# Fitting a minibinder around a target phenylalanine

A phenylalanine on one of the target's helices sits among side chains from three helices of a 90-residue minibinder. Around it lie hydrophobic residues, lysines and arginines. The target is Maestro heat-like repeat family member 5, isoform X1, from Laurasiatheria, and the sequence may cover just one domain. All structures and binding outcomes here are computed, not measured.

Target: MEILGDILHRLGTQGVGAISLKMAQHLLPLFENEKEGVRGGAIFLYGDVIYSGGKKFRQALKSHAFQALVPLLFHLADSCPDVVMKTKLTFLRCAILLKWEFRKELFGKLAWGRGLGAENDILIYMVESNFGNYHQFLMRALVYLVSPDRHLKLVAMKFIGGLLQDYFADLCFCLKKGDVSTLRKYLELLEQDPDSESRKFYKSFFEDVVELSQYVT

Starting binder: DDDDDSEEIYLAAFEAAFAFYDAAANDGDDDLAEEYEKKLSKLKKKSGDEKFIKKFKKKLEKLKDADDDEFSDVLEDLIDFIYDFAKDNN

In silico complex, binder last:
Amino acid sequence: MEILGDILHRLGTQGVGAISLKMAQHLLPLFENEKEGVRGGAIFLYGDVIYSGGKKFRQALKSHAFQALVPLLFHLADSCPDVVMKTKLTFLRCAILLKWEFRKELFGKLAWGRGLGAENDILIYMVESNFGNYHQFLMRALVYLVSPDRHLKLVAMKFIGGLLQDYFADLCFCLKKGDVSTLRKYLELLEQDPDSESRKFYKSFFEDVVELSQYVT
Amino acid sequence: DDDDDSEEIYLAAFEAAFAFYDAAANDGDDDLAEEYEKKLSKLKKKSGDEKFIKKFKKKLEKLKDADDDEFSDVLEDLIDFIYDFAKDNN
């Protein structure tokens, strides 16, 4: 945290690229900080890092941008309006770096303040544009099933449920035994969760996860 | 030192840009047009620079009119324009 101001000061120089990679690594976990100022600042600065570090380190930053997609998608539903705005900007900068053909349509969907429909379109694009790698989105989403923020939990359940429902066969092909074990462990935490939506999600999808175990090698 | 002032201008500009685009996509929606005018008024107040606002609005029209091939270049030009203004007034 104490180095965030130093990063902004240094972004205008040629040495920024290597610092950008380290900063992206440290900023991503802060997206989940309980303090809205910290999480919003981390999200905002992540976007600056993606933009400012780009030309020399474009390929390495693409990996970081890819890893941020799910957290950013979920923070579009953040309870803090300032965090939502910072998330929109950073999501756009990631999409630009990743050279999404969906960039103009994405801007329009982010501009419109209505929730789930826009998020579903973004989800479909994320999956279909990253065929062979979108299973990583599933794995990134799992930690949100136990988020203390109920909005993020609900968005994660919709996302993971949608993947299990609509892309099951592809997940059988893409996931490894360790991935399915991890997925199963997260769902098992929901069986006795105080939140009835979490328990409903468990009942709806646990057997699908057991079935995945039978197909992955 | 004054990162909060630069951030406030930056965020107000992007709030206005998103509100503009939403209003343009939904022509005739008075609530969206009003929301844009509120965000633009907030940006005018924070920036204190009428030349900046005039150029900003022109770049928003370019963004609205950009085709898919041009969109990223036009958006990055808008982002750079906002950054340069926010840095120069820090």
């Amino acid at each position: 945290m104490e180095i965030l101001g130093d990063i902004l000061h240094r972004l205008g120089t040629q040495g920024v690229g290597a610092i950008s990679l380290k900063m992206a690594q440290h900023l991503l976990p802060l997206f989940e900080n309980e303090k809205e100022g910290v999480r919003g600042g981390a999200i905002f600065l992540y976007g600056d890092v993606i933009y400012s570090g780009g030309k020399k380190f474009r390929q390495a930053l693409k990996s970081h941008a890819f890893q941020a997609l799910v957290p950013l998608l979920f923070h579009l539903a953040d309870s803090c309006p300032d965090v939502v705005m910072k998330t929109k900007l950073t999501f756009l900068r990631c999409a630009i770096l990743l050279k999404w053909e969906f960039r103009k349509e994405l801007f329009g969907k982010l501009a419109w303040g209505r929730g789930l429909g826009a998020e579903n379109d973004i989800l479909i694009y994320m999956v279909e544009s990253n065929f062979g790698n979108y299973h990583q989105f599933l794995m990134r989403a799992l930690v949100y099933l136990v988020s203390p923020d109920r909005h993020l939990k609900l968005v994660a359940m919709k996302f993971i449920g949608g993947l299990l429902q609509d892309y099951f066969a592809d997940l059988c092909f893409c996931l490894k035994k360790g991935d399915v074990s991890t997925l199963r462990k997260y769902l098992e935490l929901l069986e006795q969760d105080p939140d009835s939506e979490s328990r409903k999600f468990y009942k709806s999808f646990f057997e699908d996860v057991v079935e995945l175990s039978q197909y992955v090698t | 030192d004054d990162d909060d002032d630069s951030e406030e201008i930056y965020l107000a500009a992007f709030e206005a840009a998103f509100a503009f685009y939403d209003a343009a996509a939904n022509d005739g929606d008075d609530d969206l047009a009003e929301e844009y005018e509120k965000k633009l008024s907030k940006l005018k107040k924070k920036s204190g620079d009428e030349k900046f606002i005039k150029k900003f609005k022109k770049k928003l029209e370019k963004l609205k009119d950009a085709d898919d091939d041009e969109f990223s270049d036009v958006l990055e030009d808008l982002i750079d324009f906002i950054y340069d203004f926010a840095k120069d007034n820090n």

That phenylalanine is the target's Phe107. Each mutant is compared with the template, the best design so far, and every replacement is in the binder.

## Phe71→Arg/Leu75→Phe

On binder helix 4, Phe71 rests against the target's Arg103, Lys104 and Phe107, and Leu75 against Ile96 and Phe107. Does this pair strengthen the predicted hold on the target?

No, predicted binding gets much weaker, and no reliable bound arrangement emerges. Arginine brings positive charge toward two basic target residues, while phenylalanine may crowd the leucine's space. Either could be responsible.

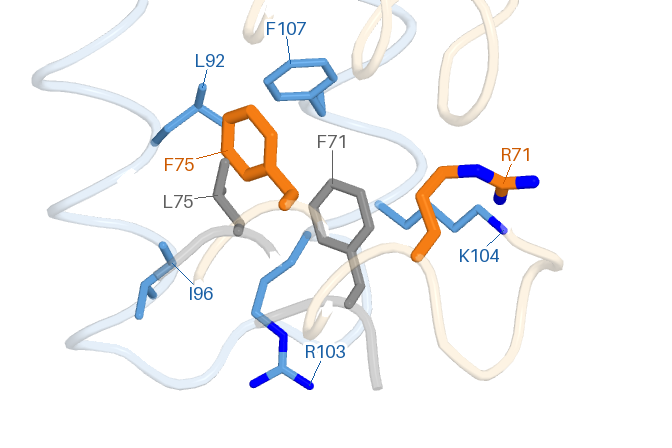
Phe71→Arg/Leu75→Phe overlaid on the template's pose near the target's Ile96, Arg103, Lys104 and Phe107, with old side chains gray, new ones orange and target residues blue. The close-ups each come from a single predicted structure, whose polar contacts are dashed; the text goes by what most predictions agree on, which may be fewer bonds.

## Ala17→Leu/Leu75→His

Ala17, on helix 1, only grazes the target's Phe107, while Leu75 lies against both it and Ile96. Is binding lost in the model with these replacements?

Yes, predicted binding declines, and the binder's placement becomes uncertain. A polar histidine probably suits this greasy patch poorly, though the added bulk at 17 could also interfere.

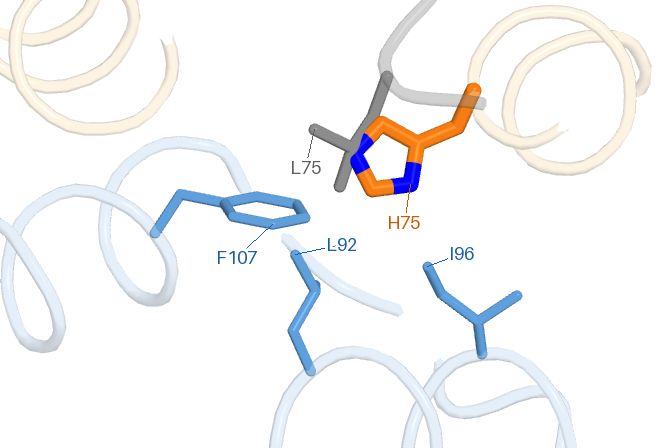
Leu75→His beside the target's Leu92, Ile96 and Phe107.

## Leu63→Arg/Glu76→Phe

Leu63 reaches the target's Phe107 from helix 3, and Glu76 on helix 4 touches its Ile96. If we introduce arginine and phenylalanine here, should we expect improvement?

No, expect a steep decline, with no dependable model of the complex. The pair removes a hydrophobic partner of Phe107 and makes the binder less negative against a basic surface. Both plausibly hurt.

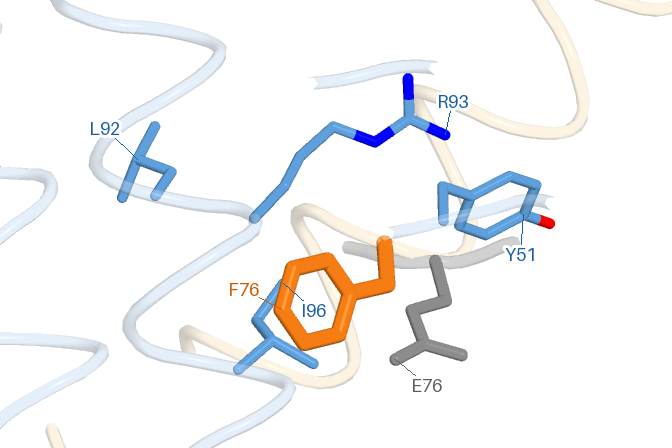
Glu76→Phe overlaid on the template's pose, near the target's Tyr51, Leu92, Arg93 and Ile96.

## Tyr10→Gln/Tyr21→His

On helix 1, Tyr10 leans on the target's Phe44, and Tyr21 covers its Phe107, Gly108 and Ala111. How does replacing both affect recognition?

Predicted recognition improves greatly, and this mutant becomes the template. Gln10 hydrogen-bonds to the target's Arg93, while His21 keeps the Phe107 contact. The binder's Lys64 also gains a backbone hydrogen bond to the target's Lys104, and Phe71 reaches Phe102, although Ser72 loses its bond to Arg103. Smaller polar side chains may let the binder settle better, but neither can be credited alone.

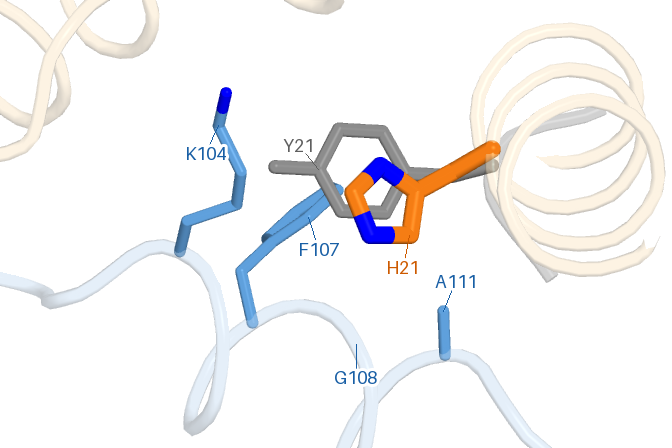
Tyr21→His near the target's Lys104, Phe107, Gly108 and Ala111.

## Asp4→Asn/Glu7→Phe

On helix 1, Asp4 has no lasting target contact, whereas Glu7 touches the target's Phe44 and forms a salt bridge with its Lys86. Are these replacements bad news for binding?

Yes, the prediction is worse. Phe7 meets the target's His9 and Phe44 but cannot pair with Lys86, and Asn4 stays out of contact. Farther away, the binder's Asp80 and Tyr83 lose their links to the target's Lys55 and Asp48, so the bulky ring may disturb how the binder sits.

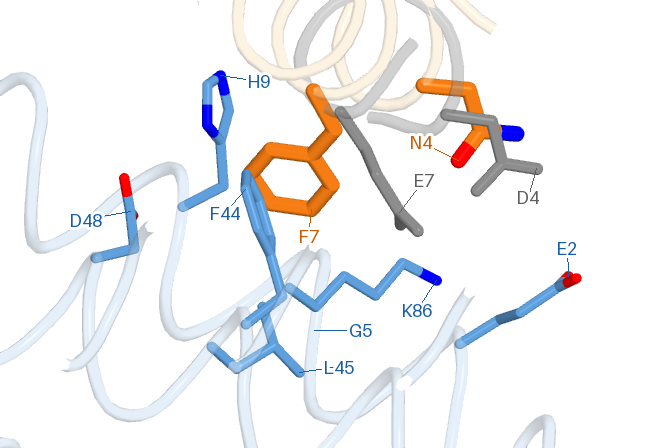
Asp4→Asn/Glu7→Phe with the target's His9, Phe44 and Lys86.

## Leu11→Ala/Asp88→Lys

Leu11 on helix 1 nestles against the target's Phe44 and Lys86, while Asp88 on helix 4 has no regular partner. Does this mutant hold on more tightly?

No, its predicted hold is far weaker. Ala11 merely brushes the target's Met85, and Lys88 finds no partner either. Lost hydrophobic packing is the likelier cause, though the charge reversal could act at a distance.

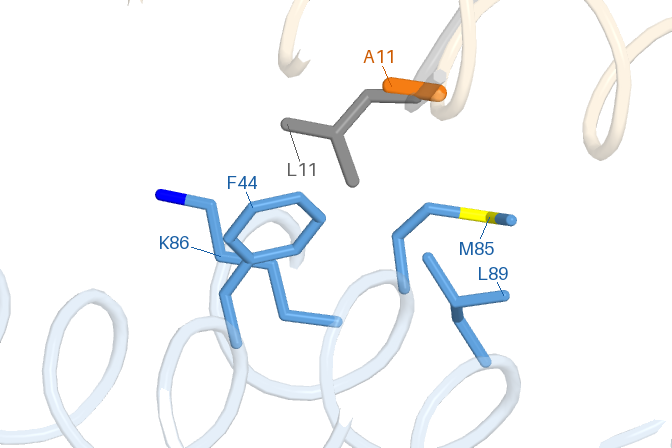
Leu11→Ala among the target's Phe44, Met85, Lys86 and Leu89.

## Leu63→Phe/Phe71→Trp

The binder's Leu63 and Phe71 both touch the target's Phe107, and Phe71 also lies along Phe102, Arg103 and Lys104. Is binding lost when both grow?

Yes, predicted binding drops sharply. Both new rings still reach Phe107, but Trp71 no longer meets Phe102. That modest change hardly explains the drop, though two larger residues may overfill the space.

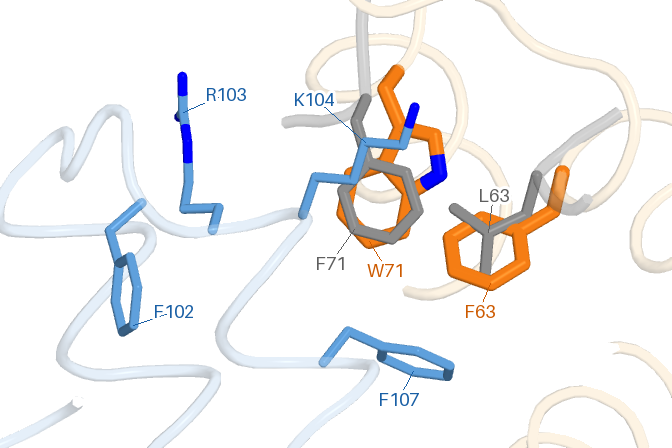
Leu63→Phe/Phe71→Trp beside the target's Phe102, Arg103, Lys104 and Phe107.

## Ile79→Leu

Ile79 on helix 4 sits against the target's Tyr51, Leu92 and Ile96. If we move its branch point by using leucine, should the binder improve?

Yes, improvement is expected, and Leu79 joins the template. Of those three partners it keeps only Tyr51, while the neighboring binder residue Asp80 gains a backbone hydrogen bond to that tyrosine. Leucine generally suits helices better than isoleucine, so the benefit may come from helix stability or shape.

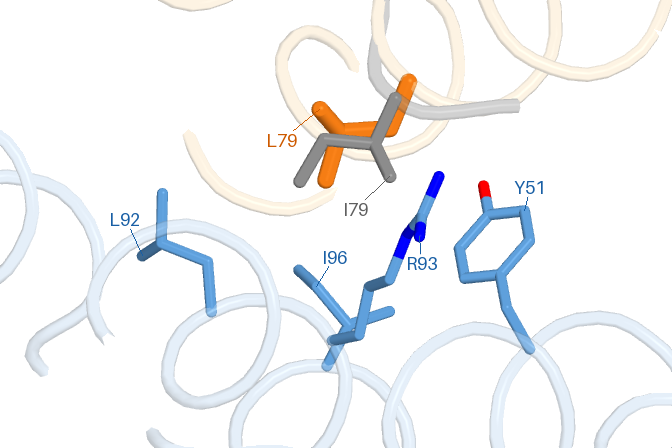
Ile79→Leu among the target's Tyr51, Leu92, Arg93 and Ile96.

## Phe14→Gln/Ala17→Tyr

On helix 1, Phe14 spans the target's Met85, Lys88, Leu89 and Leu92, and Ala17 just reaches Phe107. What do these replacements do to recognition?

Predicted recognition suffers badly, leaving no trustworthy docking position. Glutamine puts a polar amide on a largely hydrophobic patch, and tyrosine may not fit where alanine does. Their effects cannot be separated.

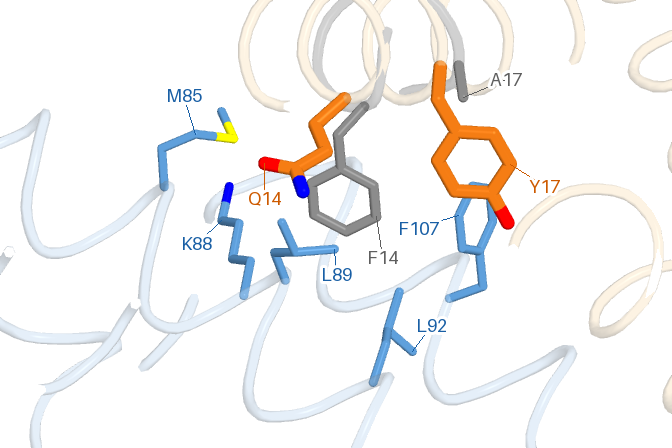
Phe14→Gln/Ala17→Tyr overlaid on the template's pose, near the target's Met85, Leu89, Leu92 and Phe107.

## Phe14→Val/Tyr83→His

Phe14 covers that same patch around the target's Met85 and Leu89. Tyr83, on helix 4, hydrogen-bonds to the target's Asp48 and rests on its Tyr51. Is shrinking both bad news?

No, the prediction brings good news, and both enter the template. Val14 retains Met85 and Leu89, and His83 preserves both of the tyrosine's interactions. The binder's Gln10 now also touches Phe44, and Leu79 reaches Leu92. Position 14 apparently needs no ring, and a small hydrophobic residue may allow closer seating, though His83 could account for the gain.

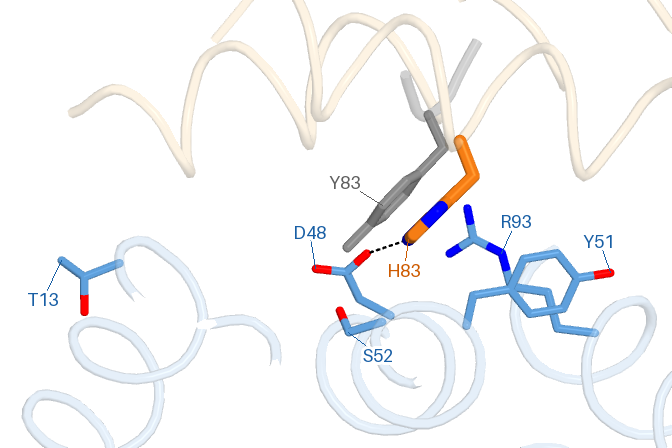
Tyr83→His near the target's Asp48, Tyr51, Ser52 and Arg93.

## Asp65→Lys/Ser72→Thr

Asp65 on helix 3 skims the target's Lys104, and Ser72 on helix 4 hydrogen-bonds to the backbone of its Trp100 and Phe102. Does this pair strengthen binding?

No, predicted binding stays roughly where it is, and the template stands. Thr72 makes the same bonds, presumably because it keeps a hydroxyl, and Lys65 remains at the fringe. A new bond from the binder's Asp68 to the Lys104 backbone brings no clear benefit.

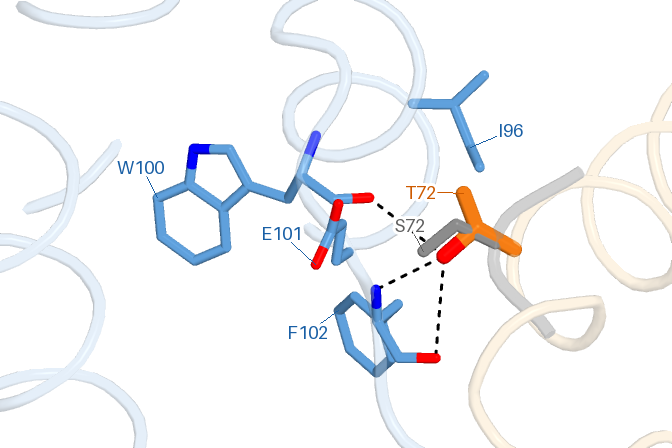
Ser72→Thr beside the target's Ile96, Trp100, Glu101 and Phe102.

## Asp2→Ser

Asp2, at the start of helix 1, makes no persistent contact with the target. Is binding lost along with its charge?

No, predicted binding is preserved, and the template keeps Asp2. Serine likewise stays clear of the target, which probably explains the indifference.

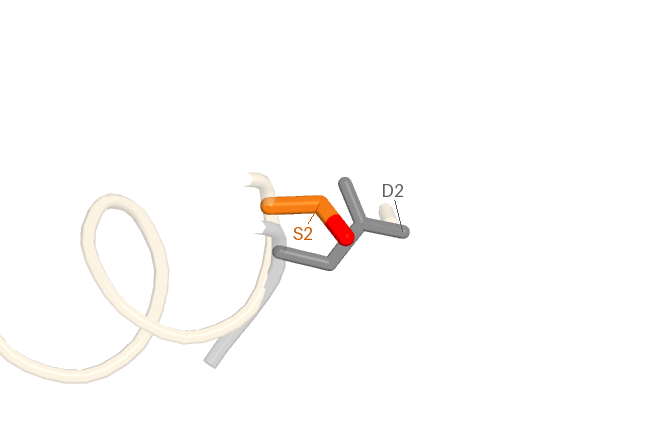
Asp2→Ser, with no target residue near enough to draw.

## Glu7→Ile/Asp30→Glu

Glu7 touches the target's Phe44 and pairs with its Lys86, while Asp30 on helix 2 is off the interface. Should we expect improvement from replacing them?

No, expect no meaningful change, so neither is kept. Ile7 retains Phe44 without the salt bridge, and Glu30 stays uninvolved. The bridge therefore looks dispensable, suggesting that the earlier Phe7 mutant suffers from something else, perhaps bulk.

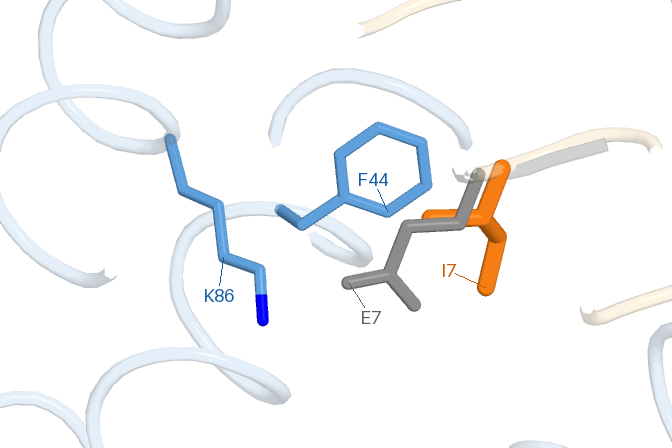
Glu7→Ile beside the target's Phe44 and Lys86.

## Ala66→Ser/Leu79→Gln

Ala66, in a binder loop, makes a backbone hydrogen bond to the target's Lys104, and Leu79 presses on its Leu92. How does recognition respond to two polar replacements?

Predicted recognition suffers. Ser66 keeps the backbone bond, but Gln79 only skims Tyr51, Leu92, Arg93 and Ile96, and the binder's Phe18 also loses Leu92. A polar group in this mostly hydrophobic spot is the likelier cause.

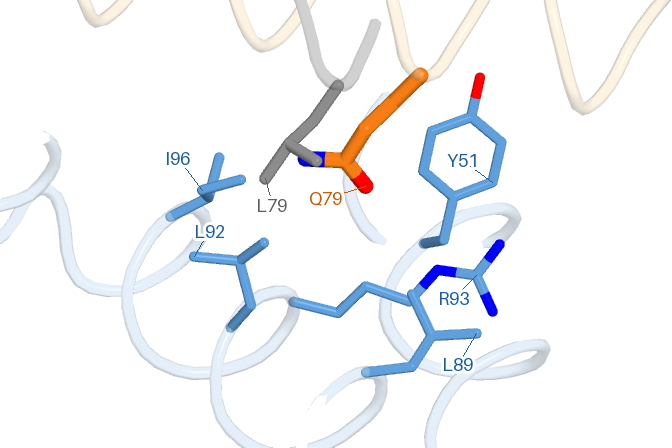
Leu79→Gln among the target's Tyr51, Leu89, Leu92, Arg93 and Ile96.

## Phe71→Tyr/Leu79→Gln

Phe71 lies against the target's Phe102, Arg103, Lys104 and Phe107, and Leu79 against Leu92. Is this combination bad news?

Yes, the predicted loss is large. Tyr71 keeps the same partners and Gln79 touches Tyr51, but the binder shifts, separating its Val14 from Leu89 and its Ala66 from Lys104. The other Gln79 mutant declines less, hinting that the hydroxyl at 71 adds a cost.

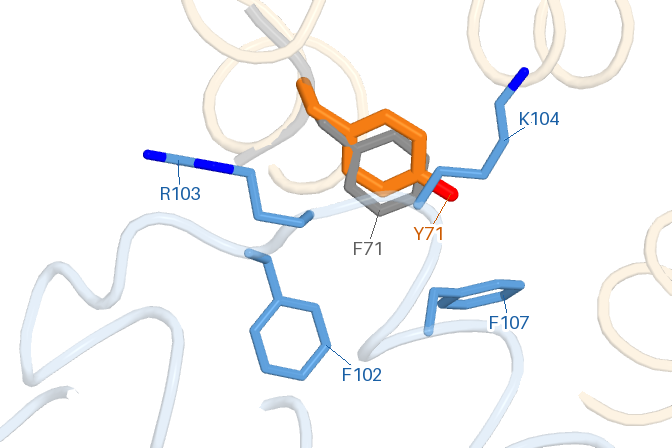
Phe71→Tyr beside the target's Phe102, Arg103, Lys104 and Phe107.

## Phe71→Trp/Leu79→Lys

Again, Phe71 sits along the target's Phe102 to Lys104 and Phe107, with Leu79 on Leu92. Do a larger ring and a positive charge strengthen the hold?

No, predicted binding gets far weaker, and the model cannot place the binder with confidence. Tryptophan may be too large, and lysine would put a charge against hydrophobic residues near the target's Arg93.

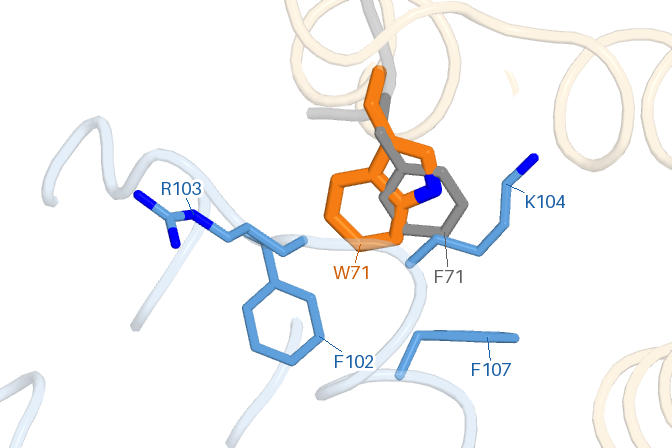
Phe71→Trp overlaid on the template's pose, near the target's Phe102, Arg103, Lys104 and Phe107.

## What this target wants

The best design carries Tyr10→Gln/Phe14→Val/Tyr21→His/Ile79→Leu/Tyr83→His. Its predicted binding is far better than the starting binder's, and its interface is modelled with confidence.

Final binder: DDDDDSEEIQLAAVEAAFAFHDAAANDGDDDLAEEYEKKLSKLKKKSGDEKFIKKFKKKLEKLKDADDDEFSDVLEDLLDFIHDFAKDNN

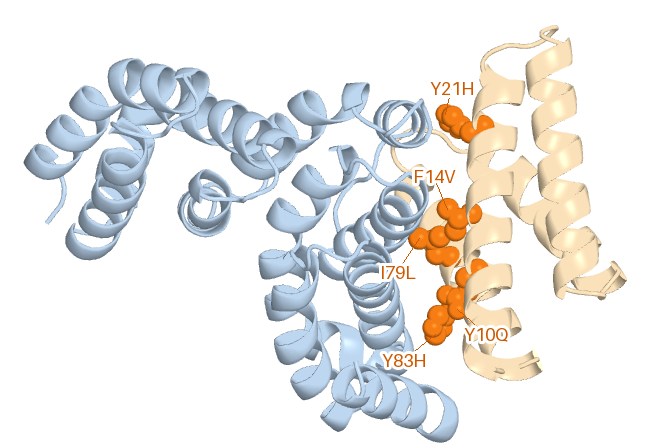
The final complex, with the target pale blue, the binder pale orange and side chains that differ from the start as orange spheres.

The predictions favor a closely fitted hydrophobic center. The binder's Phe18, Leu63, Phe71 and Leu75 surround the target's Phe107. Phe18, never replaced, also reaches Met85 and Leu92. Alongside, the models prefer Leu11 against Phe44, a compact Val14 against Met85 and Leu89, and Leu79 against Leu92.

Around that center, they favor moderately sized polar residues: the binder's Gln10 bonding to Arg93, His21 beside Phe107, His83 bonding to Asp48, and a hydroxyl at 72 for the target's loop backbone. In the final model, the binder's Glu76 and Lys87 also form salt bridges with Arg58 and Asp48. Positions 2, 30 and 65 look tolerant, as does 7 when given isoleucine.

The predictions argue against extra bulk at binder positions 17, 63, 71 and 75, polar or positive side chains in the hydrophobic center, and trimming Leu11 to alanine. Most of these lessons come from paired replacements, so only the preference for leucine over isoleucine at 79 and the indifference to serine at 2 are isolated.